Redesigning a nanobody against 5-carboxymethyl-2-hydroxymuconate isomerase

The target is 5-carboxymethyl-2-hydroxymuconate isomerase from Pseudomonadaceae: MPHIAIDYTANLAGDLQPLGLPRKLHEAALALGVFPLNGLRTFARAIDHYHVGADTCDEAFIQIQVRIAPGRPEELRQRIVDTLFATAEQALATLIDKRPVGLQLEITEFDRRLTRMAGSLPTA

The starting nanobody, numbered sequentially along its chain: QVQLVESGGGLVQAGGSLRLSCAASGSISDDDVVGWYRQAPGKQRELVAAIFVLGILYYADSVKGRFTLSRDNAKNTVYLQMNSLKPEDTAVYYCNVESWLDYWGQGTQVTVSS

In silico complex, binder last:
């Protein structure tokens, strides 16, 4: 049910791949223990058409959106966002030091009444 | 399909106790998240207590120290022991199992009189 979507500007593709950001975020989310194992999905997409800031020095951006089921209280949602953002910052530290890159992570809740699910993923 | 059936709700005086049960029609994996939610009239459904993966137990601040979760895997049943009940605990209580799919019970009413 929860998923992590990573959109990054395509000028990062070569520098980002060896840092393993999707795997590190996925593992950190599982380690929190608050999500069902088989319900977590983590995606990364390169964005070919973008503008970042003034467009003067090959600026780049990484936007991370975490969608979770509603109803978890505020302190739990804060713990999730803090853990995942710290994981991303740590994984990207050398990249952020090396070139002009922005990083943003946010949590949203999906509407359970307006969500449908089907398929054949494993149950254990 | 997994079906969830709650039981054990009812009317109780403040300070009293109730034990809710959630019986599942099939196996509940240790990789699933099992939780109790409640919804009072005019309010949003909120997570009250959960058995998270890795054996992590969670309780909302409003119920911590008063409510206790337990699980009997042989019976596919999850229990919520509710002690020191307060009028603000009055709600419909729902059992939920989150796997990659989402399962809900029909709910059981808990009413705490002052």
């Amino acid at each position: 049910m929860p998923h992590i979507a990573i959109d990054y500007t395509a000028n990062l593709a070569g520098d980002l791949q060896p840092l393993g950001l999707p795997r590190k975020l996925h593992e950190a989310a599982l380690a929190l223990g608050v999500f069902p194992l088989n319900g977590l999905r983590t995606f990364a997409r390169a964005i070919d058409h973008y503008h970042v800031g003034a467009d003067t020095c090959d600026e780049a951006f990484i936007q991370i959106q975490v969608r979770i089921a509603p109803g978890r209280p505020e302190e739990l949602r804060q713990r999730i966002v803090d853990t995942l953002f710290a994981t991303a910052e740590q994984a990207l530290a050398t990249l952020i030091d090396k070139r002009p890159v922005g990083l943003q992570l946010e949590i949203t809740e999906f509407d359970r009444r307006l969500t449908r699910m089907a398929g054949s993923l494993p149950t254990a | 399909q997994v079906q969830l059936v709650e039981s054990g709700g009812g009317l109780v005086q403040a300070g009293g106790s109730l034990r809710l049960s959630c019986a599942a029609s099939g196996s509940i994996s240790d990789d699933d998240v099992v939780g109790w939610y409640r919804q009072a009239p005019g309010k949003q459904r909120e997570l009250v207590a959960a058995i998270f993966v890795l054996g992590i137990l969670y309780y909302a601040d409003s119920v911590k120290g008063r409510f206790t979760l337990s699980r009997d895997n042989a019976k596919n049943t999850v229990y919520l022991q509710m002690n020191s009940l307060k009028p603000e605990d009055t709600a419909v209580y729902y059992c939920n199992v989150e796997s990659w799919l989402d399962y809900w019970g029909q709910g059981t009413q808990v009413t705490v009189s002052s």

All structures and changes in binding described here were computed, not measured.

The first design, V33A/V53Q/L101T, was a far poorer predicted binder than the start and had no reliable pose. The binder's V33, in CDR1, had rested on the target's F35 and P36. V53, in CDR2, had lain against target G33, and L101, in CDR3, against target M117. Shrinking greasy side chains or making them polar probably weakened these contacts, though no one change could be blamed.

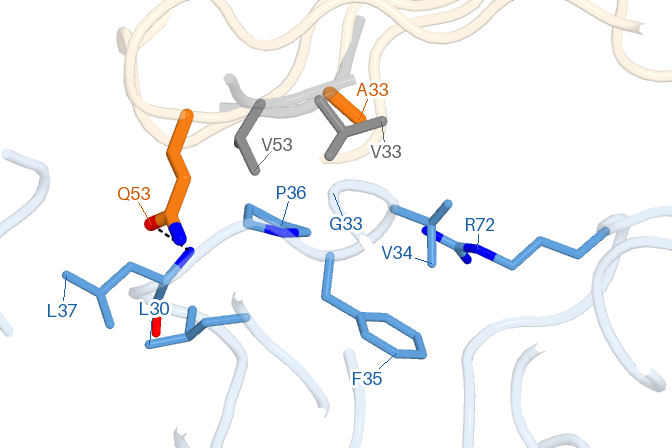
V53Q and V33A near target G33, F35 and P36, with old side chains gray, new ones orange and target residues blue. The close-ups each come from a single predicted structure, whose polar contacts are dashed; some don't hold up in repeat predictions, and the text doesn't count them.

With L54N/I56D/D102G, computed binding fell steeply and the pose was again uncertain. The CDR2 residues L54 and I56 had only grazed the target around G33. D102, in CDR3, had formed a salt bridge with the target's R112, which glycine cannot do.

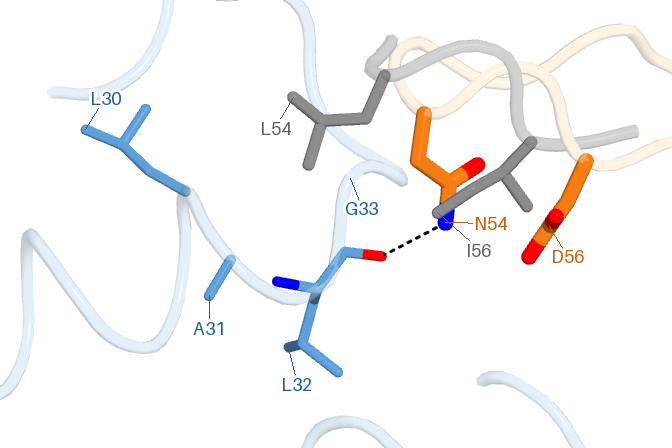
L54N and I56D beside target L30, A31, L32 and G33.

Y58W/N96F gave much lower predicted affinity, so the start remained the running best. Y58, in CDR2, had sat on the target's P73, while N96, in CDR3, had just brushed target R112. Both became bulkier, and without a dependable pose it was unclear which mattered.

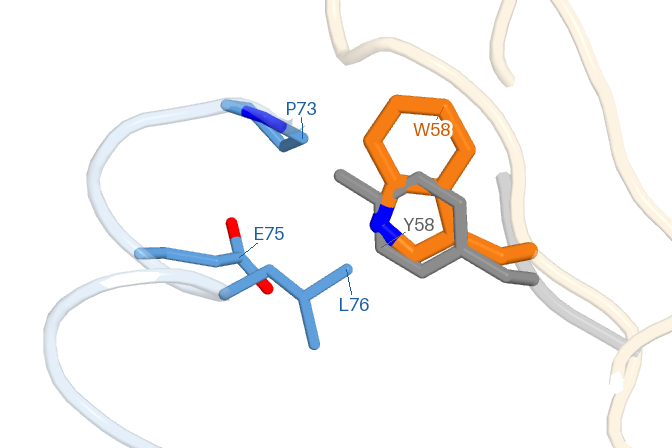
Y58W with target P73, E75 and L76.

D31N/Y58W/S99T raised predicted affinity and became the running best. Where tyrosine had covered the target's P73, the broader W58 ring also reached E75 and L76. N31 kept the backbone hydrogen bond to target L37, and T99 remained at the fringe. The extra packing was a plausible source of the gain, and it cast suspicion on N96F in the previous design.

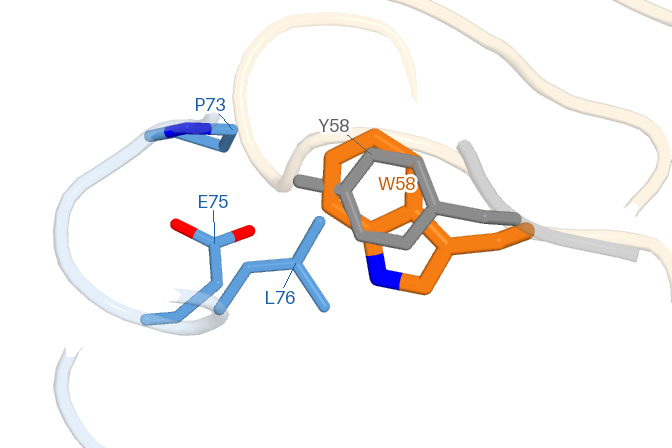
Y58W alongside target P73, E75 and L76.

Computed binding went up with F52S/W100T, and both changes were carried forward. In CDR2, S52 gave up phenylalanine's contact with the target's L76 but hydrogen-bonded to the backbone of target G33. In CDR3, T100 lost tryptophan's contacts with target A118 and G119 and its hydrogen bond to L121, lying instead against N38, L121 and T123. The binder's framework Y37 gained hydrogen bonds to target P70 and R112, so the smaller side chains may have let the nanobody settle differently.

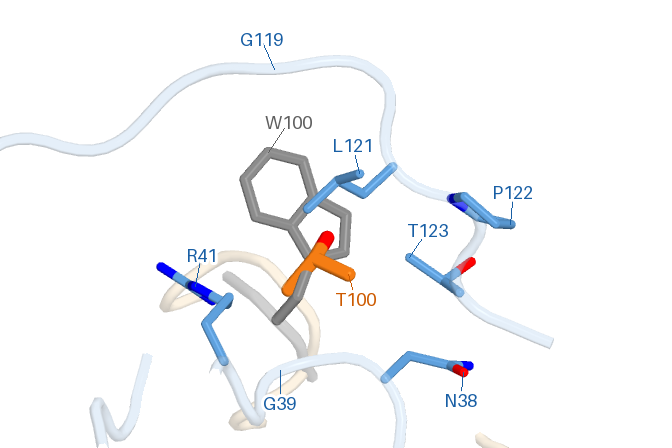
W100T among target N38, G119, L121 and T123.

N31W/L101D/D102E was a poorer predicted binder than this running best. W31 had no lasting contact, whereas asparagine had held the target's L37. D101 lost leucine's packing on target M117 and A118, a nonpolar patch with little to offer a carboxylate. E102 preserved the salt bridge to target R112.

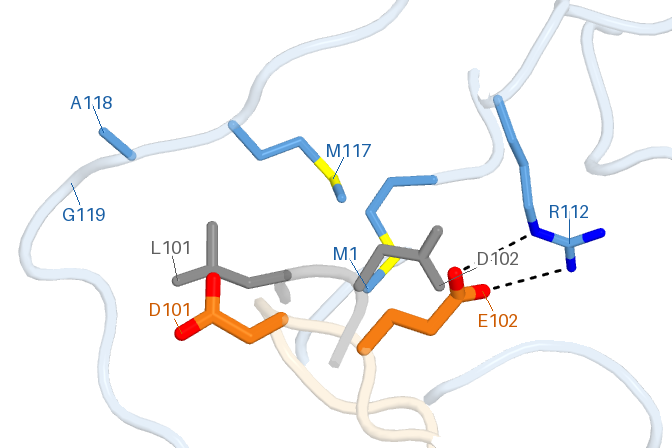
L101D and D102E near target M1, R112, M117 and A118.

Predicted affinity was far lower for D30G/L101D/D102E. Binder position 30 made no regular contact before or after. D101 again scarcely reached the target's M117, while E102 still paired with target R112. New contacts between CDR1 and the target's terminal A124 apparently did not compensate.

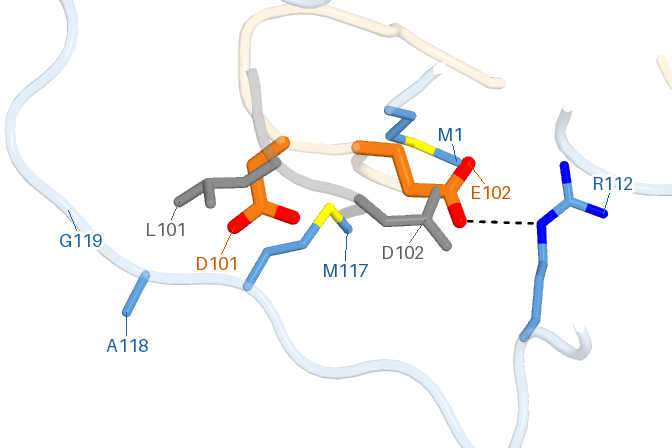
L101D and D102E with target R112, M117 and A118.

L101D/D102E alone also sent computed binding sharply down. Because the salt bridge to the target's R112 survived, the likelier cost was losing leucine from target M117 and A118. The same pair had done less harm alongside N31W, hinting that tryptophan helped, although the contacts did not show how.

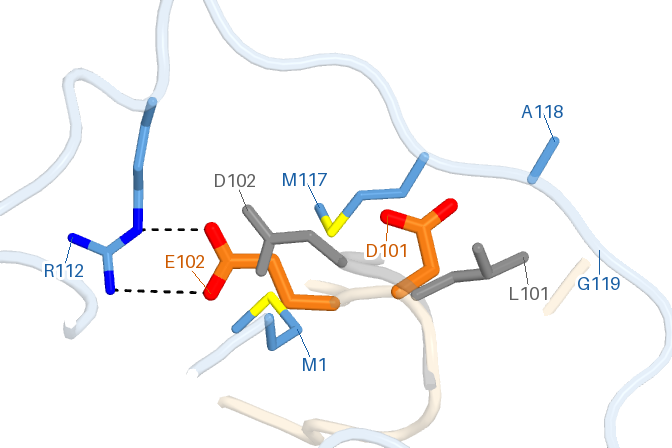
L101D and D102E facing target M1, R112 and M117.

N31I/Y59L/N96D was a much poorer predicted binder, with no convincing placement on the target. N31 had bonded to the target's L37, while Y59 and N96 had only skimmed target P73 and R112. Aspartate near arginine might sound attractive, but position 96 points into the nanobody's CDR3 base region, where a new charge could be awkward. The three changes could not be separated.

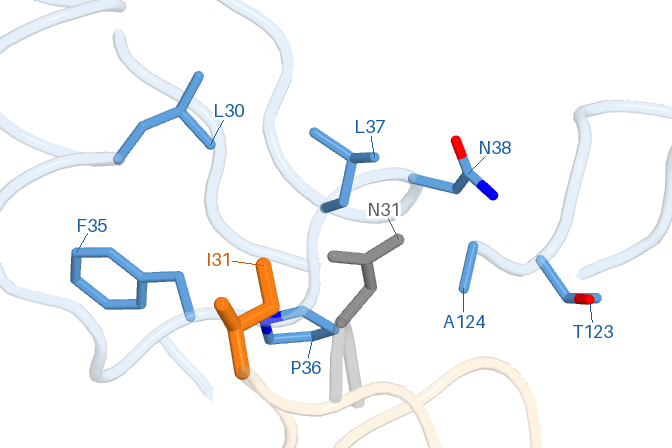
N31I near target P36, L37 and N38.

V33L/D102E left predicted affinity about the same and was not kept. The longer L33 added the target's V34 to valine's contacts with F35 and P36. E102 held the salt bridge to target R112 but no longer packed on M117. Unless the two changes offset each other, glutamate was tolerated, which pointed to L101D as the earlier liability.

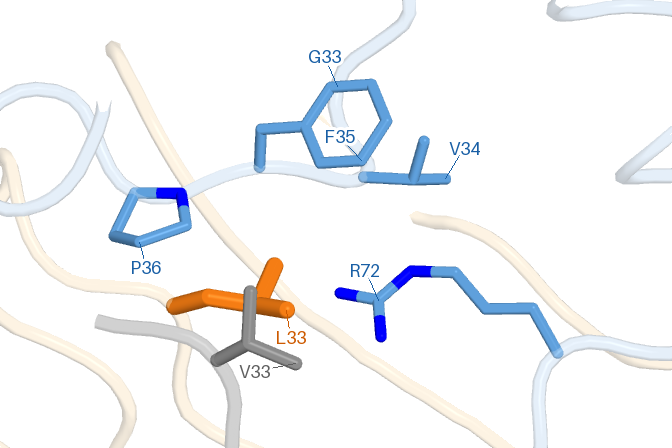
V33L against target V34, F35 and P36.

Computed binding dropped a long way with T99S/T100W/D102E. S99 packed on the target's T123, and W100 spread over target M117, A118, G119 and L121, regaining its hydrogen bond. However, the binder's L101 lost target A118, and E102 kept only its salt bridge. The large ring may have displaced its CDR3 neighbours.

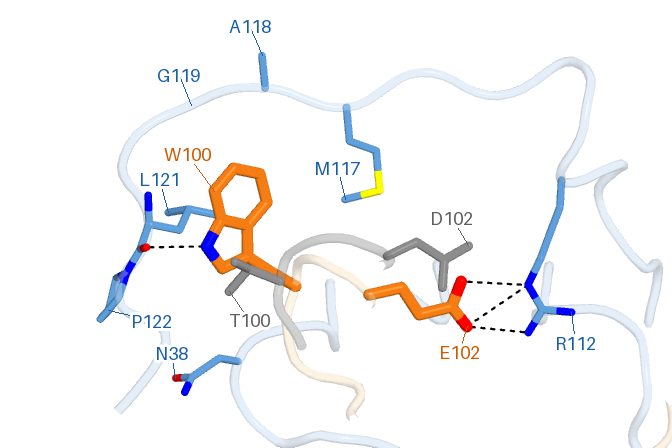
T100W and D102E with target R112, M117, A118 and L121.

S52F/W58Y/T100W restored three starting residues, and predicted affinity was lower. F52 recovered the target's L76 but lacked serine's hydrogen bond to target G33. Y58 covered only target P73, where tryptophan had also reached V34, R72 and L76. W100 returned to target A118 and G119, and the binder's Y37 lost its hydrogen bonds, reversing the earlier rearrangement.

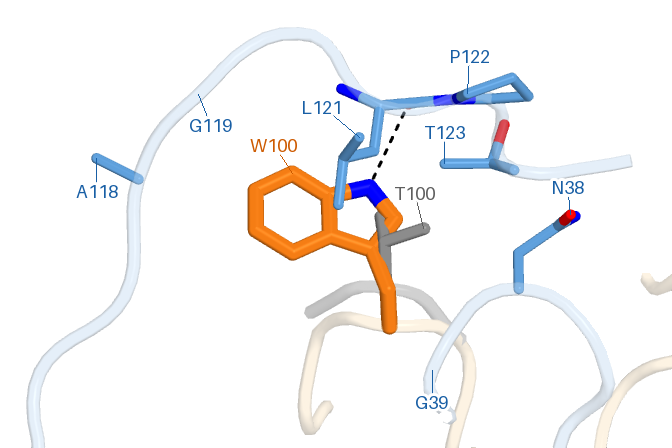
T100W beside target A118, G119 and L121.

For S29K/N96D/E98M, predicted affinity was much lower and no trustworthy pose emerged. S29 and N96 had been marginal contacts, but the CDR3 residue E98 had formed salt bridges with the target's R72 and R112. Methionine has similar reach without the charge, so it probably left those arginines poorly matched.

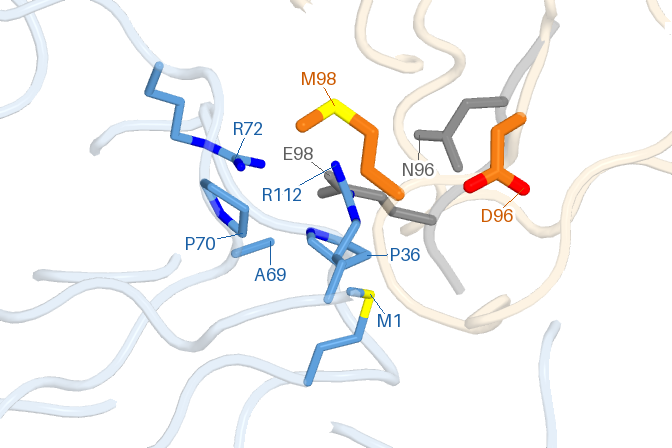
E98M and N96D laid onto the earlier pose, near target P36, R72 and R112.

V33W/E98Y/L101Q made a far poorer predicted binder that could not be placed with confidence. Tyrosine removed the charge facing the target's R72 and R112, and glutamine put a polar group where leucine had met target M117 and A118. Tryptophan may also have been too large for valine's spot on target F35 and P36.

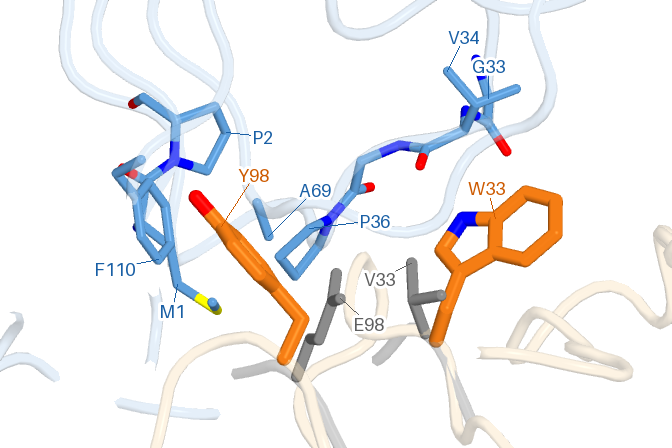
V33W and E98Y overlaid on the earlier pose, with target V34, F35 and P36.

Computed binding went down heavily for I56D/Y59R/L101D, again without a settled pose. I56 had rested on the target's G33, L101 on target M117 and A118, and Y59 had hardly met target P73. All three became charged, which likely suited these uncharged surfaces badly.

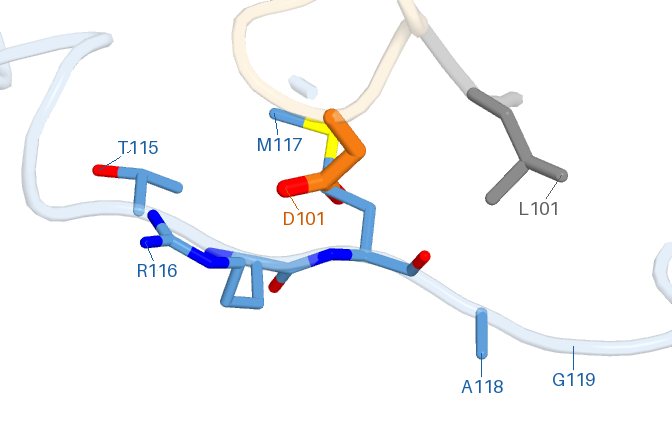
L101D laid onto the earlier pose, beside target M117, A118 and G119.

N31W/V33L/D102E had higher predicted affinity and became the running best. L33 extended its packing to the target's V34, and E102 maintained the salt bridge to target R112. Since those two changes had been neutral together, the gain traced to N31W in this setting. Yet W31 gave up the hydrogen bond to target L37 and made no steady contact of its own. The binder's V53 now packed on L37, so the effect may have been indirect.

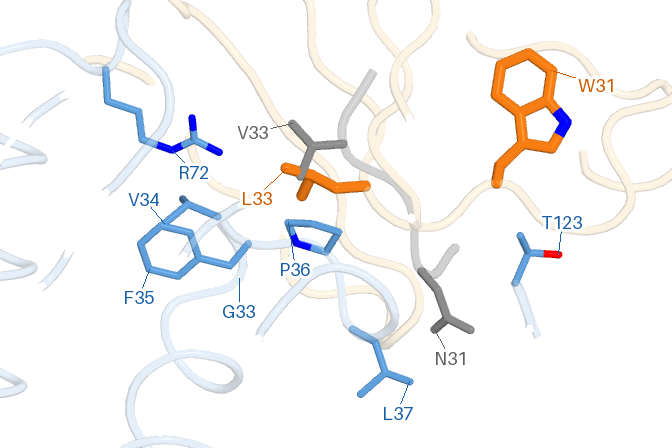
V33L and N31W near target V34, F35, P36 and L37.

D30K/L33I/T100W lowered computed binding. K30 stayed clear of the target, where aspartate had grazed target T123. I33, branched closer to its backbone than leucine, lost the target's P36. W100 added target A118 and G119, but once more its wider footprint came with no predicted benefit.

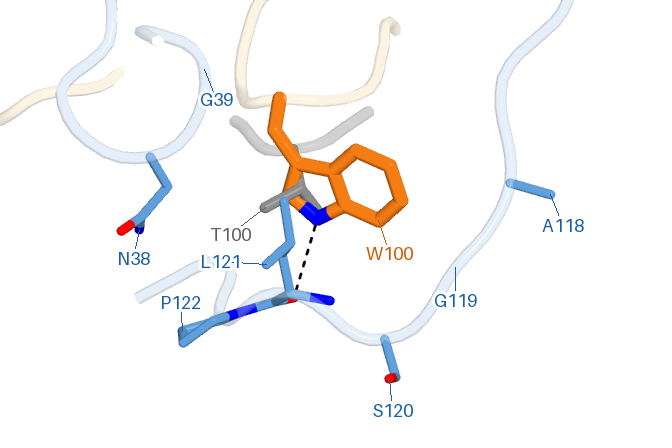
T100W with target N38, A118, G119 and L121.

With D32E/I56G/E98K, predicted affinity was far lower and the pose was unresolved. D32, in CDR1, had hydrogen-bonded to the backbone of the target's L37 and N38, an arrangement a longer side chain could upset. Glycine removed the side chain that had lain on target A31 and G33. K98 put a positive charge where glutamate had paired with target R72 and R112, probably turning attraction into repulsion.

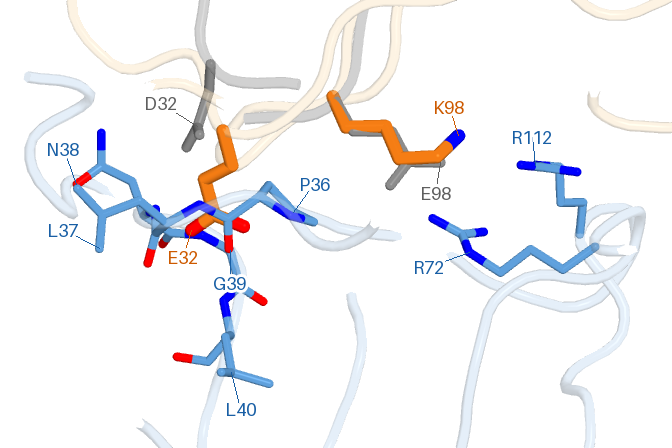
E98K and D32E overlaid on the earlier pose, near target L37, N38, R72 and R112.

The best design overall was the one made by N31W/V33L/D102E. It was a far better predicted binder than the start, with a confidently modelled interface, and differed from it by D31W/V33L/F52S/Y58W/S99T/W100T/D102E.

Its sequence: QVQLVESGGGLVQAGGSLRLSCAASGSISDWDLVGWYRQAPGKQRELVAAISVLGILWYADSVKGRFTLSRDNAKNTVYLQMNSLKPEDTAVYYCNVETTLEYWGQGTQVTVSS

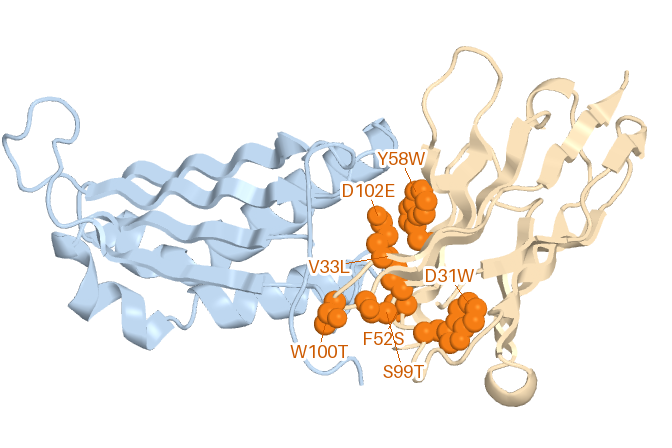
The final complex, with the target pale blue, the binder pale orange and side chains that differ from the start as orange spheres.

For this target, the predictions favor acidic side chains facing its arginines: glutamate at binder position 98 for R72 and R112, and aspartate or glutamate at 102 for R112. Around them they favor nonpolar packing, with leucine or valine at binder position 33 on target F35 and P36, isoleucine at 56 on A31 and G33, tryptophan at 58 on V34, P73 and L76, and leucine at 101 on M117. The best design also kept binder D32 on the backbone of target L37 and N38, and Y37 bonded to target R112. Small polar residues were favored at binder positions 52 and 100, as a pair, and so was tryptophan at 31, for reasons the contacts left open.

The predictions argue against removing the acids, putting charge at binder positions 56 or 101, restoring tryptophan at 100, or replacing N96. Most of those changes were only tried alongside others, so each is a warning and not a firm rule.